# Substitutions at an Antibody Interface with a DUF5678 Domain-Containing Protein

The target was a bacterial DUF5678 domain-containing protein, and the binder was an antibody Fv made of a heavy and a light chain.

Target sequence: MFLGTFAMSNQIEKIKEIKRKYEKDWLAIDNVVAVGVGRTSDGSIGLIVSVKENAGKIRKQIPSKINGIVIEVQETGEIKAL

Starting antibody, the first baseline: VH: EVQLVESGGGLVQPGGSLRLSCAASGFTSSDPDFHWVRQAPGKGLEWVASIDPKDGETYYADSVKGRFTISADTSKNTAYLQMNSLRAEDTAVYYCARQADDDDDVDDRAMAYWGQGTLVTVSS VL: DIQMTQSPSSLSASVGDRVTITCRASQSIISYLAWYQQKPGKAPKLLIYSIDYLLSGVPSRFSGSRSGTDFTLTISSLQPEDFATYYCQQFYGSTRSITFGQGTKVEIK

This is the structural model for those sequences.
Amino acid sequence: MFLGTFAMSNQIEKIKEIKRKYEKDWLAIDNVVAVGVGRTSDGSIGLIVSVKENAGKIRKQIPSKINGIVIEVQETGEIKAL
Amino acid sequence: EVQLVESGGGLVQPGGSLRLSCAASGFTSSDPDFHWVRQAPGKGLEWVASIDPKDGETYYADSVKGRFTISADTSKNTAYLQMNSLRAEDTAVYYCARQADDDDDVDDRAMAYWGQGTLVTVSS
Amino acid sequence: DIQMTQSPSSLSASVGDRVTITCRASQSIISYLAWYQQKPGKAPKLLIYSIDYLLSGVPSRFSGSRSGTDFTLTISSLQPEDFATYYCQQFYGSTRSITFGQGTKVEIK
Repeated sequence: MFLGTFAMSNQIEKIKEIKRKYEKDWLAIDNVVAVGVGRTSDGSIGLIVSVKENAGKIRKQIPSKINGIVIEVQETGEIKAL
Repeated sequence: EVQLVESGGGLVQPGGSLRLSCAASGFTSSDPDFHWVRQAPGKGLEWVASIDPKDGETYYADSVKGRFTISADTSKNTAYLQMNSLRAEDTAVYYCARQADDDDDVDDRAMAYWGQGTLVTVSS
Repeated sequence: DIQMTQSPSSLSASVGDRVTITCRASQSIISYLAWYQQKPGKAPKLLIYSIDYLLSGVPSRFSGSRSGTDFTLTISSLQPEDFATYYCQQFYGSTRSITFGQGTKVEIK
């Protein structure tokens, strides 16, 4: 039985839906520079909202969870090519 | 079982003061924001104030700024609304509401939990 | 400030009817839109969060949708327990303000 495989597929579908729904809105917030799929601090796969500064303030503007998917604001400064 | 219980409503003269309480129980953490939402007789819902208990940051509707103060006691999982300089238009049922707790799938911007409301009447 | 203009303010409908309620935001918002049901003498009850996710236990006849700044609650086949007032609610993150629509009363015809 491949229960882990089904759970990953369901989670990826939720992540894609949330990213599509909100990415443009989140990128419009001042200091938000990227939205991407990544591993969150609790070890789950979710959405990472990368910000130049003021992560604490921006964290108040964005839900920490939608439909069971963790959304984590991370302060990364400027986005580097690589 | 999650519960929110408001108290402190009553009849007060214009210019008077009241203090409302919202006692929360059954939450897994003290982190969810507290919201006060009021509803005047026969009218719709109006947001009043919010507090983030994690850092004490507060937010107010323009209609109450300078007159109302929201506060929280995280050790009691309780929020308060101090209402000063009350006016007739402040007459309403005052609801306490909170967003989802950590173990819910719900967007933490939605008010998943509501109390029963407490009536404030401001009348001469 | 953002206004949420809800329409209609009231409607009369029969059991089995398809009911549509619309909220329009006065400007582009981050769309943390929720829908609530309220019955007389009771607190509001969350139905839908994040535009179109149904809270657990909410019947599948309820649905939400978005087109630009217009948000719609649909009841595909109205039931007797659905006669209530419905509110939309949004969170405007830059000011941390919360705005409700004016409400739509759904009455029995």

Structures and binding outcomes alike were computed, the outcomes being read from the predicted interfaces, so nothing here was measured and whether any of these antibodies really binds is unknown. Residues are numbered sequentially along each chain.

## 1. Heavy Asp108Asn with light Ser94Asp

Heavy Asp108, in CDR-H3, packed against target Pro63, and its side chain hydrogen-bonded to Ser64 and to that residue's backbone. Light Ser94, in CDR-L3, only brushed target Gln61.

Introducing both substitutions into the binder was predicted to decrease its affinity for the target, so the baseline stayed as it was. Asn108 kept only slight contact with Pro63 and Ser64, while Asp94 touched Gln61 no more than serine had. Losing the negative charge at 108 may have weakened the hold on Ser64, though the paired change leaves this unproven.

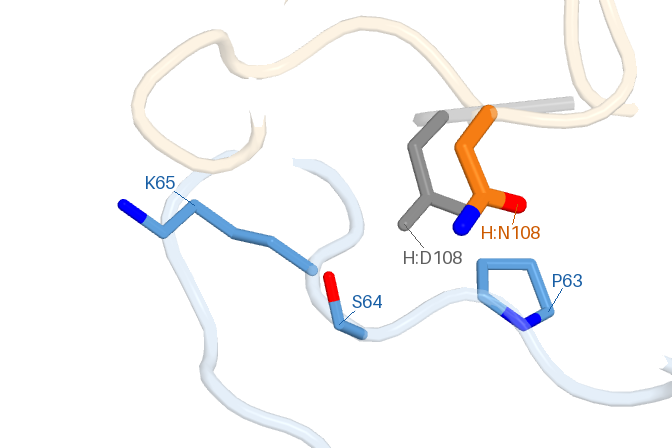
Heavy Asp108Asn near target Pro63, Ser64 and Lys65, with the old side chain in gray, the new one in orange and the target's residues in blue. Each close-up shows one of several predicted models, with close polar atoms joined by dashes; a bond that most other predictions lack is treated as absent in the text.

## 2. Heavy Glu57Val with light Tyr32Met

Heavy Glu57, in CDR-H2, packed on target Lys60 and formed a salt bridge with it. Light Tyr32, in CDR-L1, packed on target Tyr22, Gln61 and Pro63, and its side chain hydrogen-bonded to Trp26 and to the backbone of Gln61.

Following these substitutions, the target was predicted to be bound far worse than by the baseline, which was kept. Val57 made no lasting contact, and Met32 only grazed Pro63. Valine cannot pair with a lysine's charge, and methionine has neither tyrosine's ring nor its hydroxyl; either loss could have contributed.

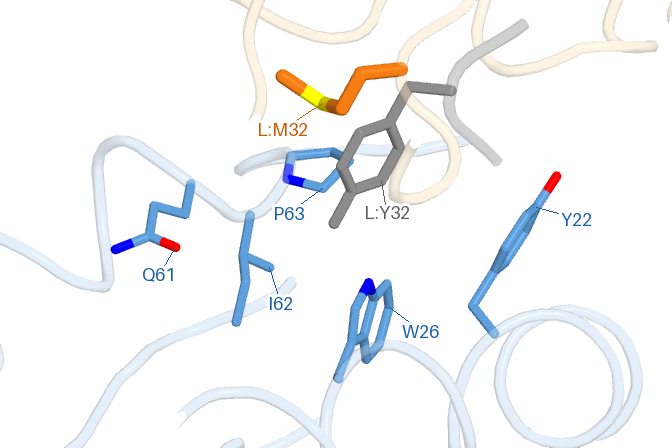
Light Tyr32Met beside target Tyr22, Trp26, Gln61, Ile62 and Pro63.

## 3. Heavy Arg109Asn with light Gly93His

The side chain of heavy Arg109, in CDR-H3, hydrogen-bonded to the backbone of target Arg59, Lys60 and Ile62, and packed on Pro63. Light Gly93, in CDR-L3, made slight contact with target Gln61.

In the event of both substitutions, affinity for the target would probably decrease, according to the prediction, and the baseline was retained. Asn109 kept little more than a touch on Pro63. His93 did pack on Gln61, and light Tyr49 gained a hydrogen bond to target Asn67, but these gains did not rescue the mutant. Asparagine is probably too small and polar to replace the lost packing on Pro63.

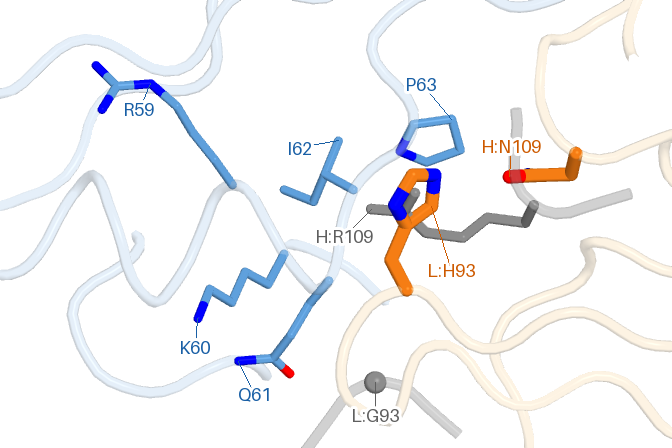
Heavy Arg109Asn and light Gly93His near target Arg59, Lys60, Gln61, Ile62 and Pro63.

## 4. Heavy Pro32Ser

Heavy Pro32, in CDR-H1, had no steady contact with the target.

Introducing serine there was predicted to decrease the binder's affinity for the target, and the baseline went forward unchanged. Ser32 made no steady contact either, and light Tyr53 even gained packing on target Lys21. The contacts therefore do not explain the loss.

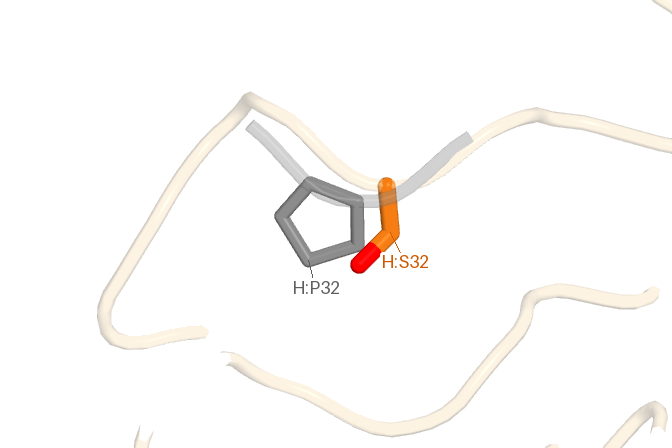
Heavy Pro32Ser, with no target residue close enough to be drawn.

## 5. Heavy Asp105Arg with heavy Asp107Arg

Both residues sat in CDR-H3. Asp105 shared a backbone-to-backbone hydrogen bond with target Asn67 and packed on Gly68; Asp107 packed on target Pro63 and Ile66.

Following this double substitution, the target was predicted to be bound far worse than by the baseline, which remained in place. The mutant's modelled pose was too uncertain for its new contacts to be read. One plausible reason is charge: two acids became two bases on a loop that also contacted target Lys65, where positive charges would tend to repel.

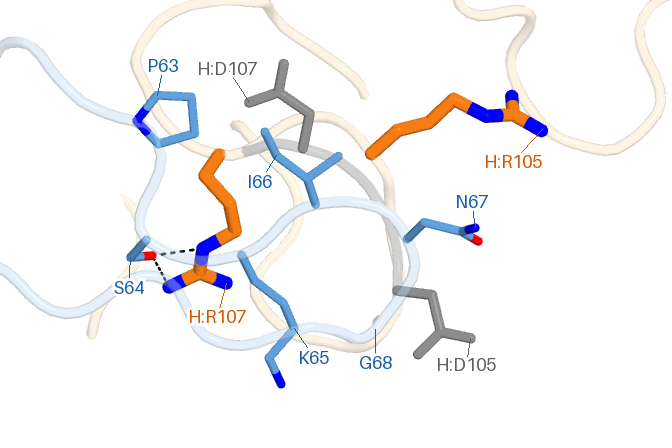
Heavy Asp107Arg and Asp105Arg near target Pro63, Ser64, Lys65, Ile66, Asn67 and Gly68.

## 6. Heavy Asp102Gly with light Ser31Gln

Heavy Asp102, in CDR-H3, made a hydrogen bond to target Lys65 through its backbone. Light Ser31, in CDR-L1, lightly touched target Tyr22.

In the event of these substitutions, affinity for the target would probably decrease, and by a large margin, so the baseline was not replaced. Again the predicted placement was too unsure to show what the new residues touched. Glycine removed a negative charge near Lys65 and glutamine added bulk near Tyr22; either might have hurt, and the mutant cannot separate them.

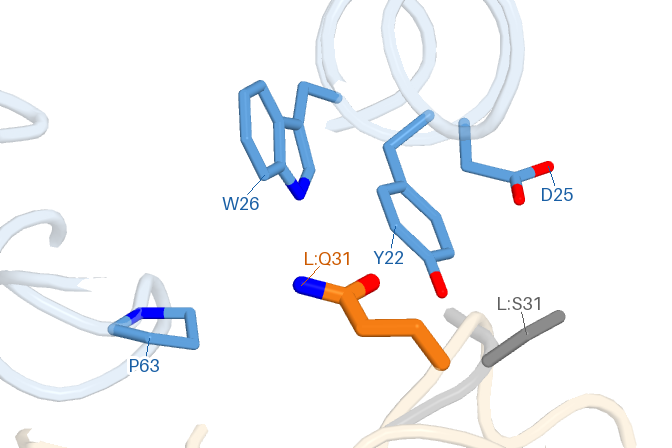
Light Ser31Gln near target Tyr22, Asp25, Trp26 and Pro63.

## 7. Light Ile98Val

Light Ile98, in CDR-L3, had no steady contact with the target.

Introducing valine into the binder was predicted to increase its affinity for the target, and this mutant became the new baseline. Val98 did not reach the target either, but light Tyr53 gained packing on target Ile18. Any benefit was presumably indirect, perhaps from the slightly smaller side chain, and the contacts explain it only in part.

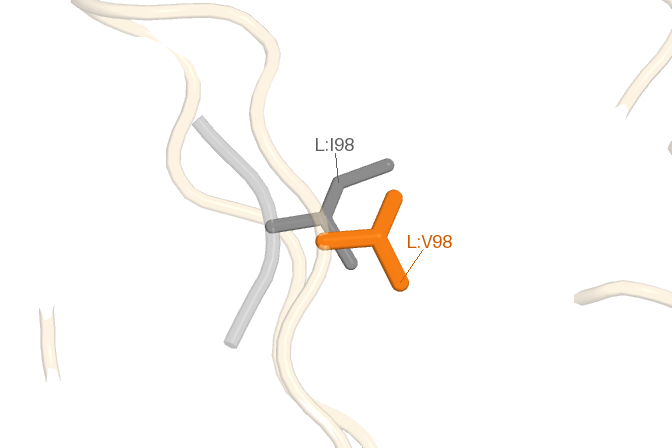
Light Ile98Val, with no target residue close enough to be drawn.

## 8. Heavy Asp55Trp with heavy Asp108Gln

Heavy Asp55, in CDR-H2, formed a salt bridge with target Lys60. Heavy Asp108 still packed on Pro63 and hydrogen-bonded to Ser64 and its backbone.

Following both substitutions, the target was predicted to be bound far worse than by the baseline, which still carried Val98 and was kept. No trustworthy contacts could be read for Trp55 or Gln108. Both replacements were uncharged, and tryptophan is also far larger than aspartate, so it was probably a poor substitute beside a lysine.

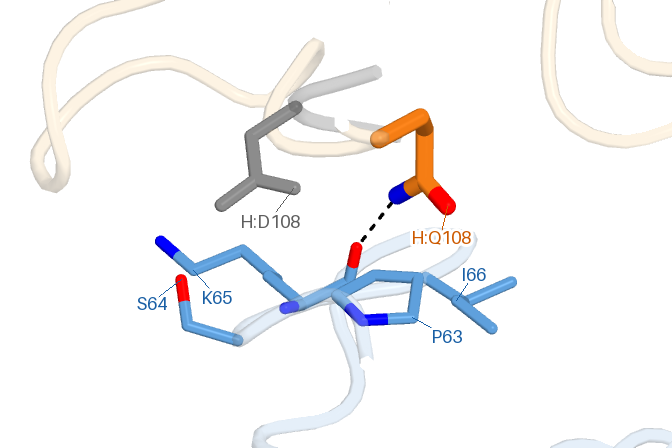
Heavy Asp108Gln near target Pro63, Ser64, Lys65 and Ile66.

## 9. Heavy Asp52Ile with light Ser50Leu

Heavy Asp52, in CDR-H2, formed a salt bridge with target Lys60. Light Ser50, in CDR-L2, hydrogen-bonded to target Lys21 through its backbone.

In the event of these substitutions, affinity for the target would probably decrease strongly, so the baseline stood. Ile52 made no steady contact. Leu50 packed on target Tyr22, Pro63 and Ile66, and its backbone bonded to Tyr22 instead. Meanwhile, heavy Asp108 lost its packing on Pro63 and its bond to the Ser64 backbone. The added greasy contact probably did not repay the lost charged and polar ones.

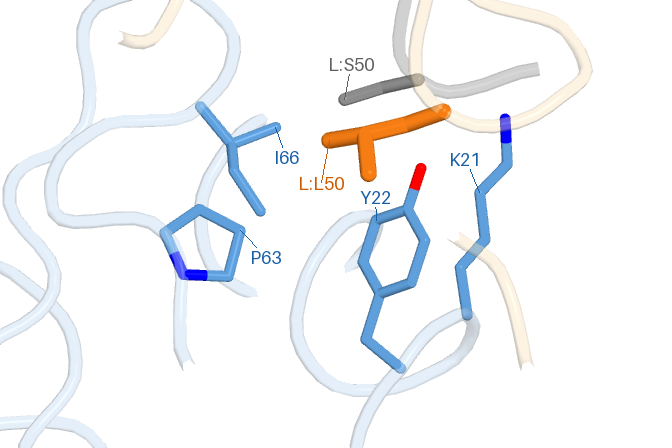
Light Ser50Leu near target Lys21, Tyr22, Pro63 and Ile66.

## 10. Light Asp52His

Light Asp52, in CDR-L2, formed a salt bridge with target Lys21.

Introducing histidine into the binder was predicted to decrease its affinity for the target by a large margin, and the baseline was left alone. His52 made no steady contact. Nearby, light Ser50 lost its backbone bond to Lys21 and light Tyr32 its packing on Tyr22. With only one residue changed, the likely reason is clearer here: histidine lacks the negative charge that answered Lys21.

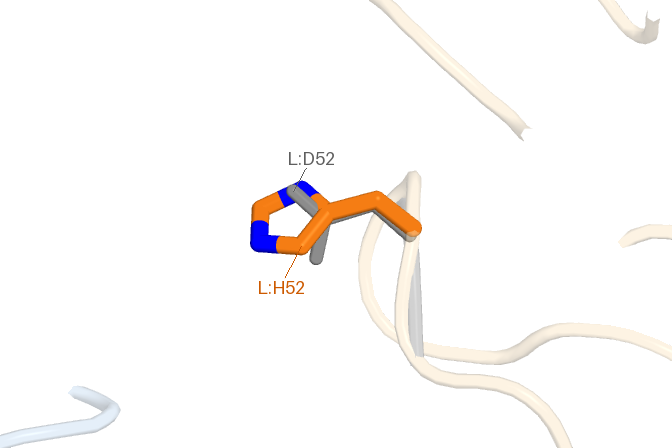
Light Asp52His, with the old binder laid onto the new pose and no target residue close enough to be drawn.

## 11. Heavy Arg109Ile with light Ser31Gly

In the baseline, heavy Arg109 still hydrogen-bonded to the backbone of target Arg59, Lys60 and Ile62, and packed on Pro63. Light Ser31 made a backbone hydrogen bond to target Tyr22.

Following both substitutions, the target was predicted to be bound better than by the baseline, and the pair was carried forward. Ile109 gave up arginine's hydrogen bonds but kept the packing on Pro63. Gly31 bonded through its backbone to Tyr22 and Asp25, and heavy Asp104 gained a backbone bond to Lys65. A greasy side chain plausibly suits Pro63, but the credit cannot be divided between the two changes.

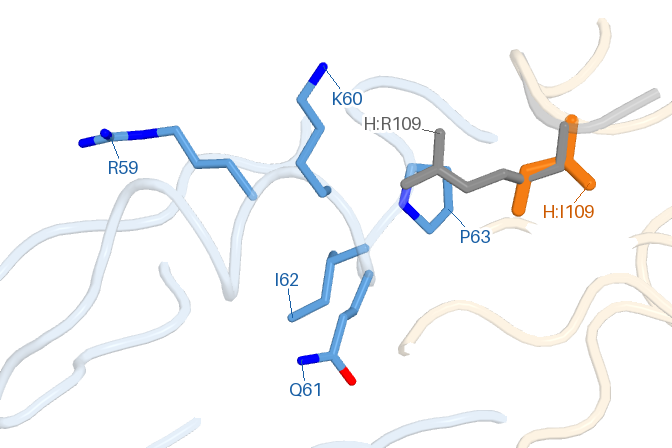
Heavy Arg109Ile near target Arg59, Lys60, Gln61, Ile62 and Pro63.

## 12. Heavy Asp103Phe

Heavy Asp103, in CDR-H3, made only marginal contact with target Lys65.

In the event of this substitution, affinity for the target would probably stay put, and the baseline was not changed. Phe103 touched Lys65 just as lightly, while light Arg66 lost a salt bridge with target Asp25. The side chain at 103 probably mattered little because neither version engaged the target firmly.

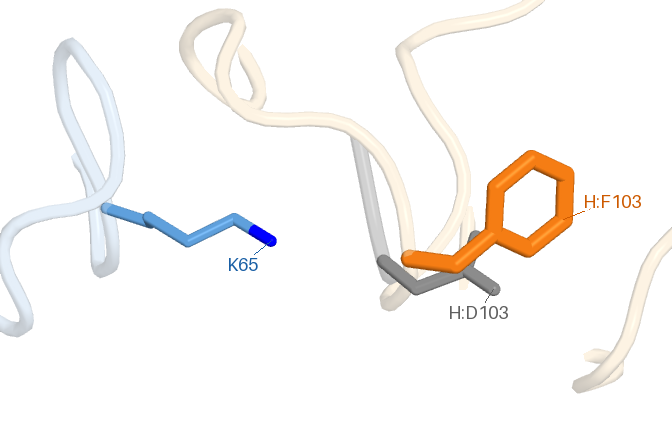
Heavy Asp103Phe near target Lys65.

## 13. Heavy Asp101Asn

Heavy Asp101, also in CDR-H3, barely met target Lys65.

Introducing asparagine into the binder was predicted to leave its affinity for the target about unchanged, so the substitution was not carried forward. Asn101 gained a hydrogen bond to Lys65, but through its backbone. Removing the charge here seemed to cost little, and the extra bond brought no clear benefit.

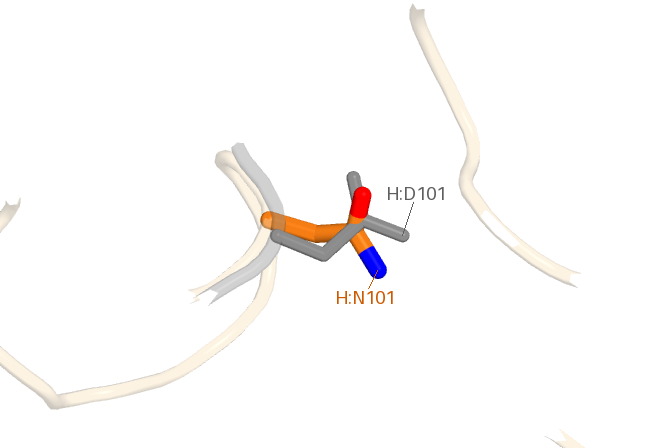
Heavy Asp101Asn, with no target residue close enough to be drawn.

## 14. Heavy Ala110Thr with light Ser94Glu

Heavy Ala110, in CDR-H3, had no steady target contact, and light Ser94 only skimmed Gln61.

Following these substitutions, the target was predicted to be bound better than by the baseline, and the mutant took its place. Thr110 still made no steady contact, and Glu94 still only skimmed Gln61. The gains lay elsewhere: heavy Val106 formed a backbone-to-backbone hydrogen bond with target Asn67, and the side chain of light Ser50 bonded to Lys21 and Tyr22. Why these two changes should bring that about is not evident from the contacts.

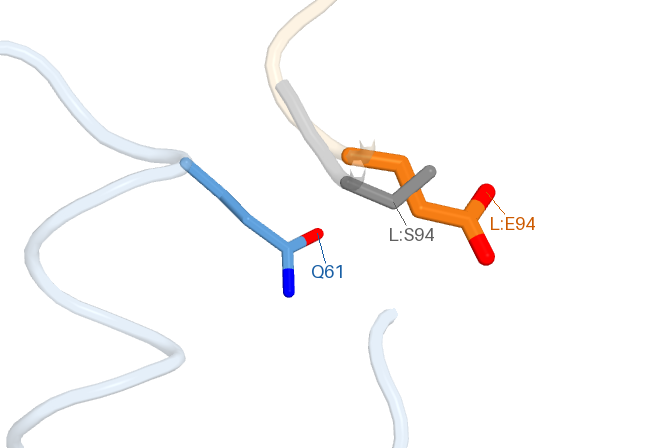
Light Ser94Glu near target Gln61.

## 15. Heavy Asp108Tyr with light Arg96Lys

Heavy Asp108 packed on target Pro63 and Ser64 and kept its side-chain bonds to Ser64 and its backbone. The side chain of light Arg96, in CDR-L3, hydrogen-bonded to the backbone of target Lys60 and packed on that residue.

In the event of both substitutions, affinity for the target would probably decrease, and the baseline was kept. Tyr108 held on to Pro63 but not Ser64, and Lys96 scarcely touched Lys60. The salt bridges from heavy Asp52 and Asp55 to Lys60 also disappeared. Tyrosine's ring probably could not replace aspartate's charged, polar contact, though the change at 96 may share the blame.

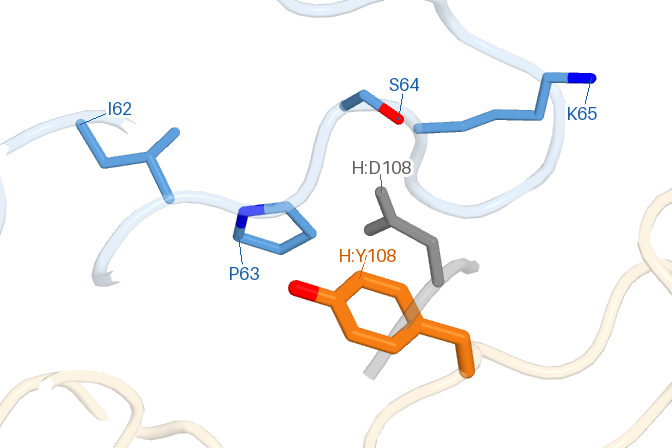
Heavy Asp108Tyr near target Ile62, Pro63, Ser64 and Lys65.

## 16. Heavy Asp55Glu

Heavy Asp55 formed a salt bridge with target Lys60.

Introducing glutamate into the binder was predicted to leave its affinity for the target about the same, and the baseline was retained. Glu55 lost steady contact with Lys60, as did heavy Asp52. In exchange, light Ile30 packed on Trp26, light Tyr32 packed on Gln61, and light Gly31 bonded through its backbone to Asp25. Those gains may have offset the lost salt bridges.

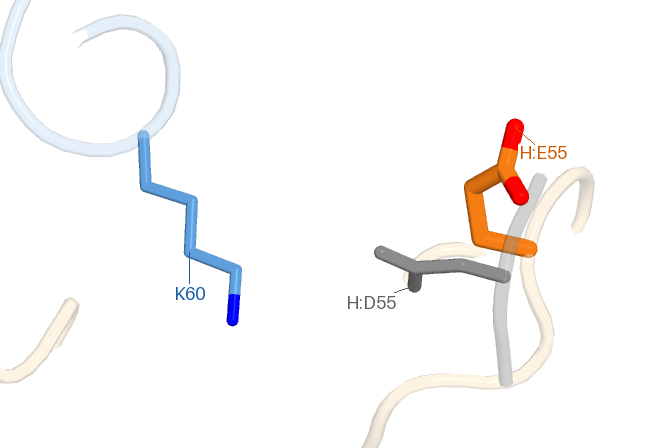
Heavy Asp55Glu near target Lys60.

## The final design

The best design was the mutant from the fourteenth trial. It combined heavy Arg109Ile and Ala110Thr with light Ser31Gly, Ser94Glu and Ile98Val, and was predicted to bind far better than the starting antibody.

Final antibody: VH: EVQLVESGGGLVQPGGSLRLSCAASGFTSSDPDFHWVRQAPGKGLEWVASIDPKDGETYYADSVKGRFTISADTSKNTAYLQMNSLRAEDTAVYYCARQADDDDDVDDITMAYWGQGTLVTVSS VL: DIQMTQSPSSLSASVGDRVTITCRASQSIIGYLAWYQQKPGKAPKLLIYSIDYLLSGVPSRFSGSRSGTDFTLTISSLQPEDFATYYCQQFYGETRSVTFGQGTKVEIK

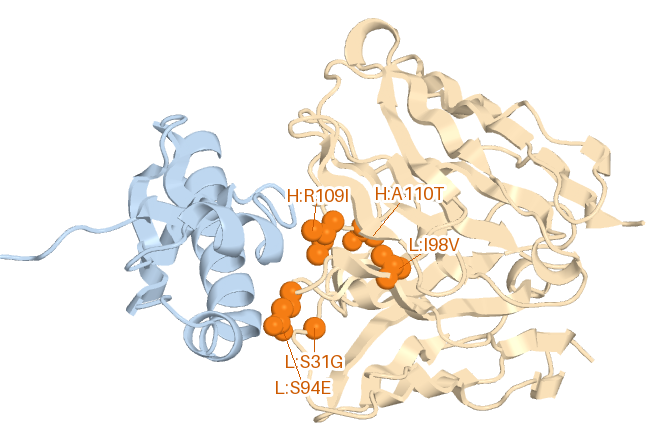
The whole final complex, with the target in pale blue, the binder in pale orange and the side chains that differ from the start as orange spheres.

## What this target wants from a binder

The predictions favored acids facing the target's lysines. The clearest case was light Asp52 opposite Lys21, where histidine alone was costly. Heavy Asp52 and Asp55 faced Lys60; glutamate was tolerated at 55, while the uncharged replacements at both positions failed only in company with other changes.

At heavy 108, aspartate was favored beside Pro63 and Ser64: asparagine, glutamine and tyrosine all did worse, though always alongside a second substitution. At heavy 109, a greasy side chain against Pro63 looked promising, while small, polar asparagine did not.

On the light chain, the predictions favored keeping Tyr32, whose ring and hydroxyl both met the target, a small polar residue at 50, and Arg96 against Lys60. The evidence for each came from paired changes. Heavy 101 and 103 appeared tolerant.

The predictions advised against placing arginines at heavy 105 and 107 together, or trading charged contacts for greasy ones near lysines. They also advised care with residues that never touch the target: heavy Pro32 and light 98 both mattered, for reasons the contacts did not fully reveal.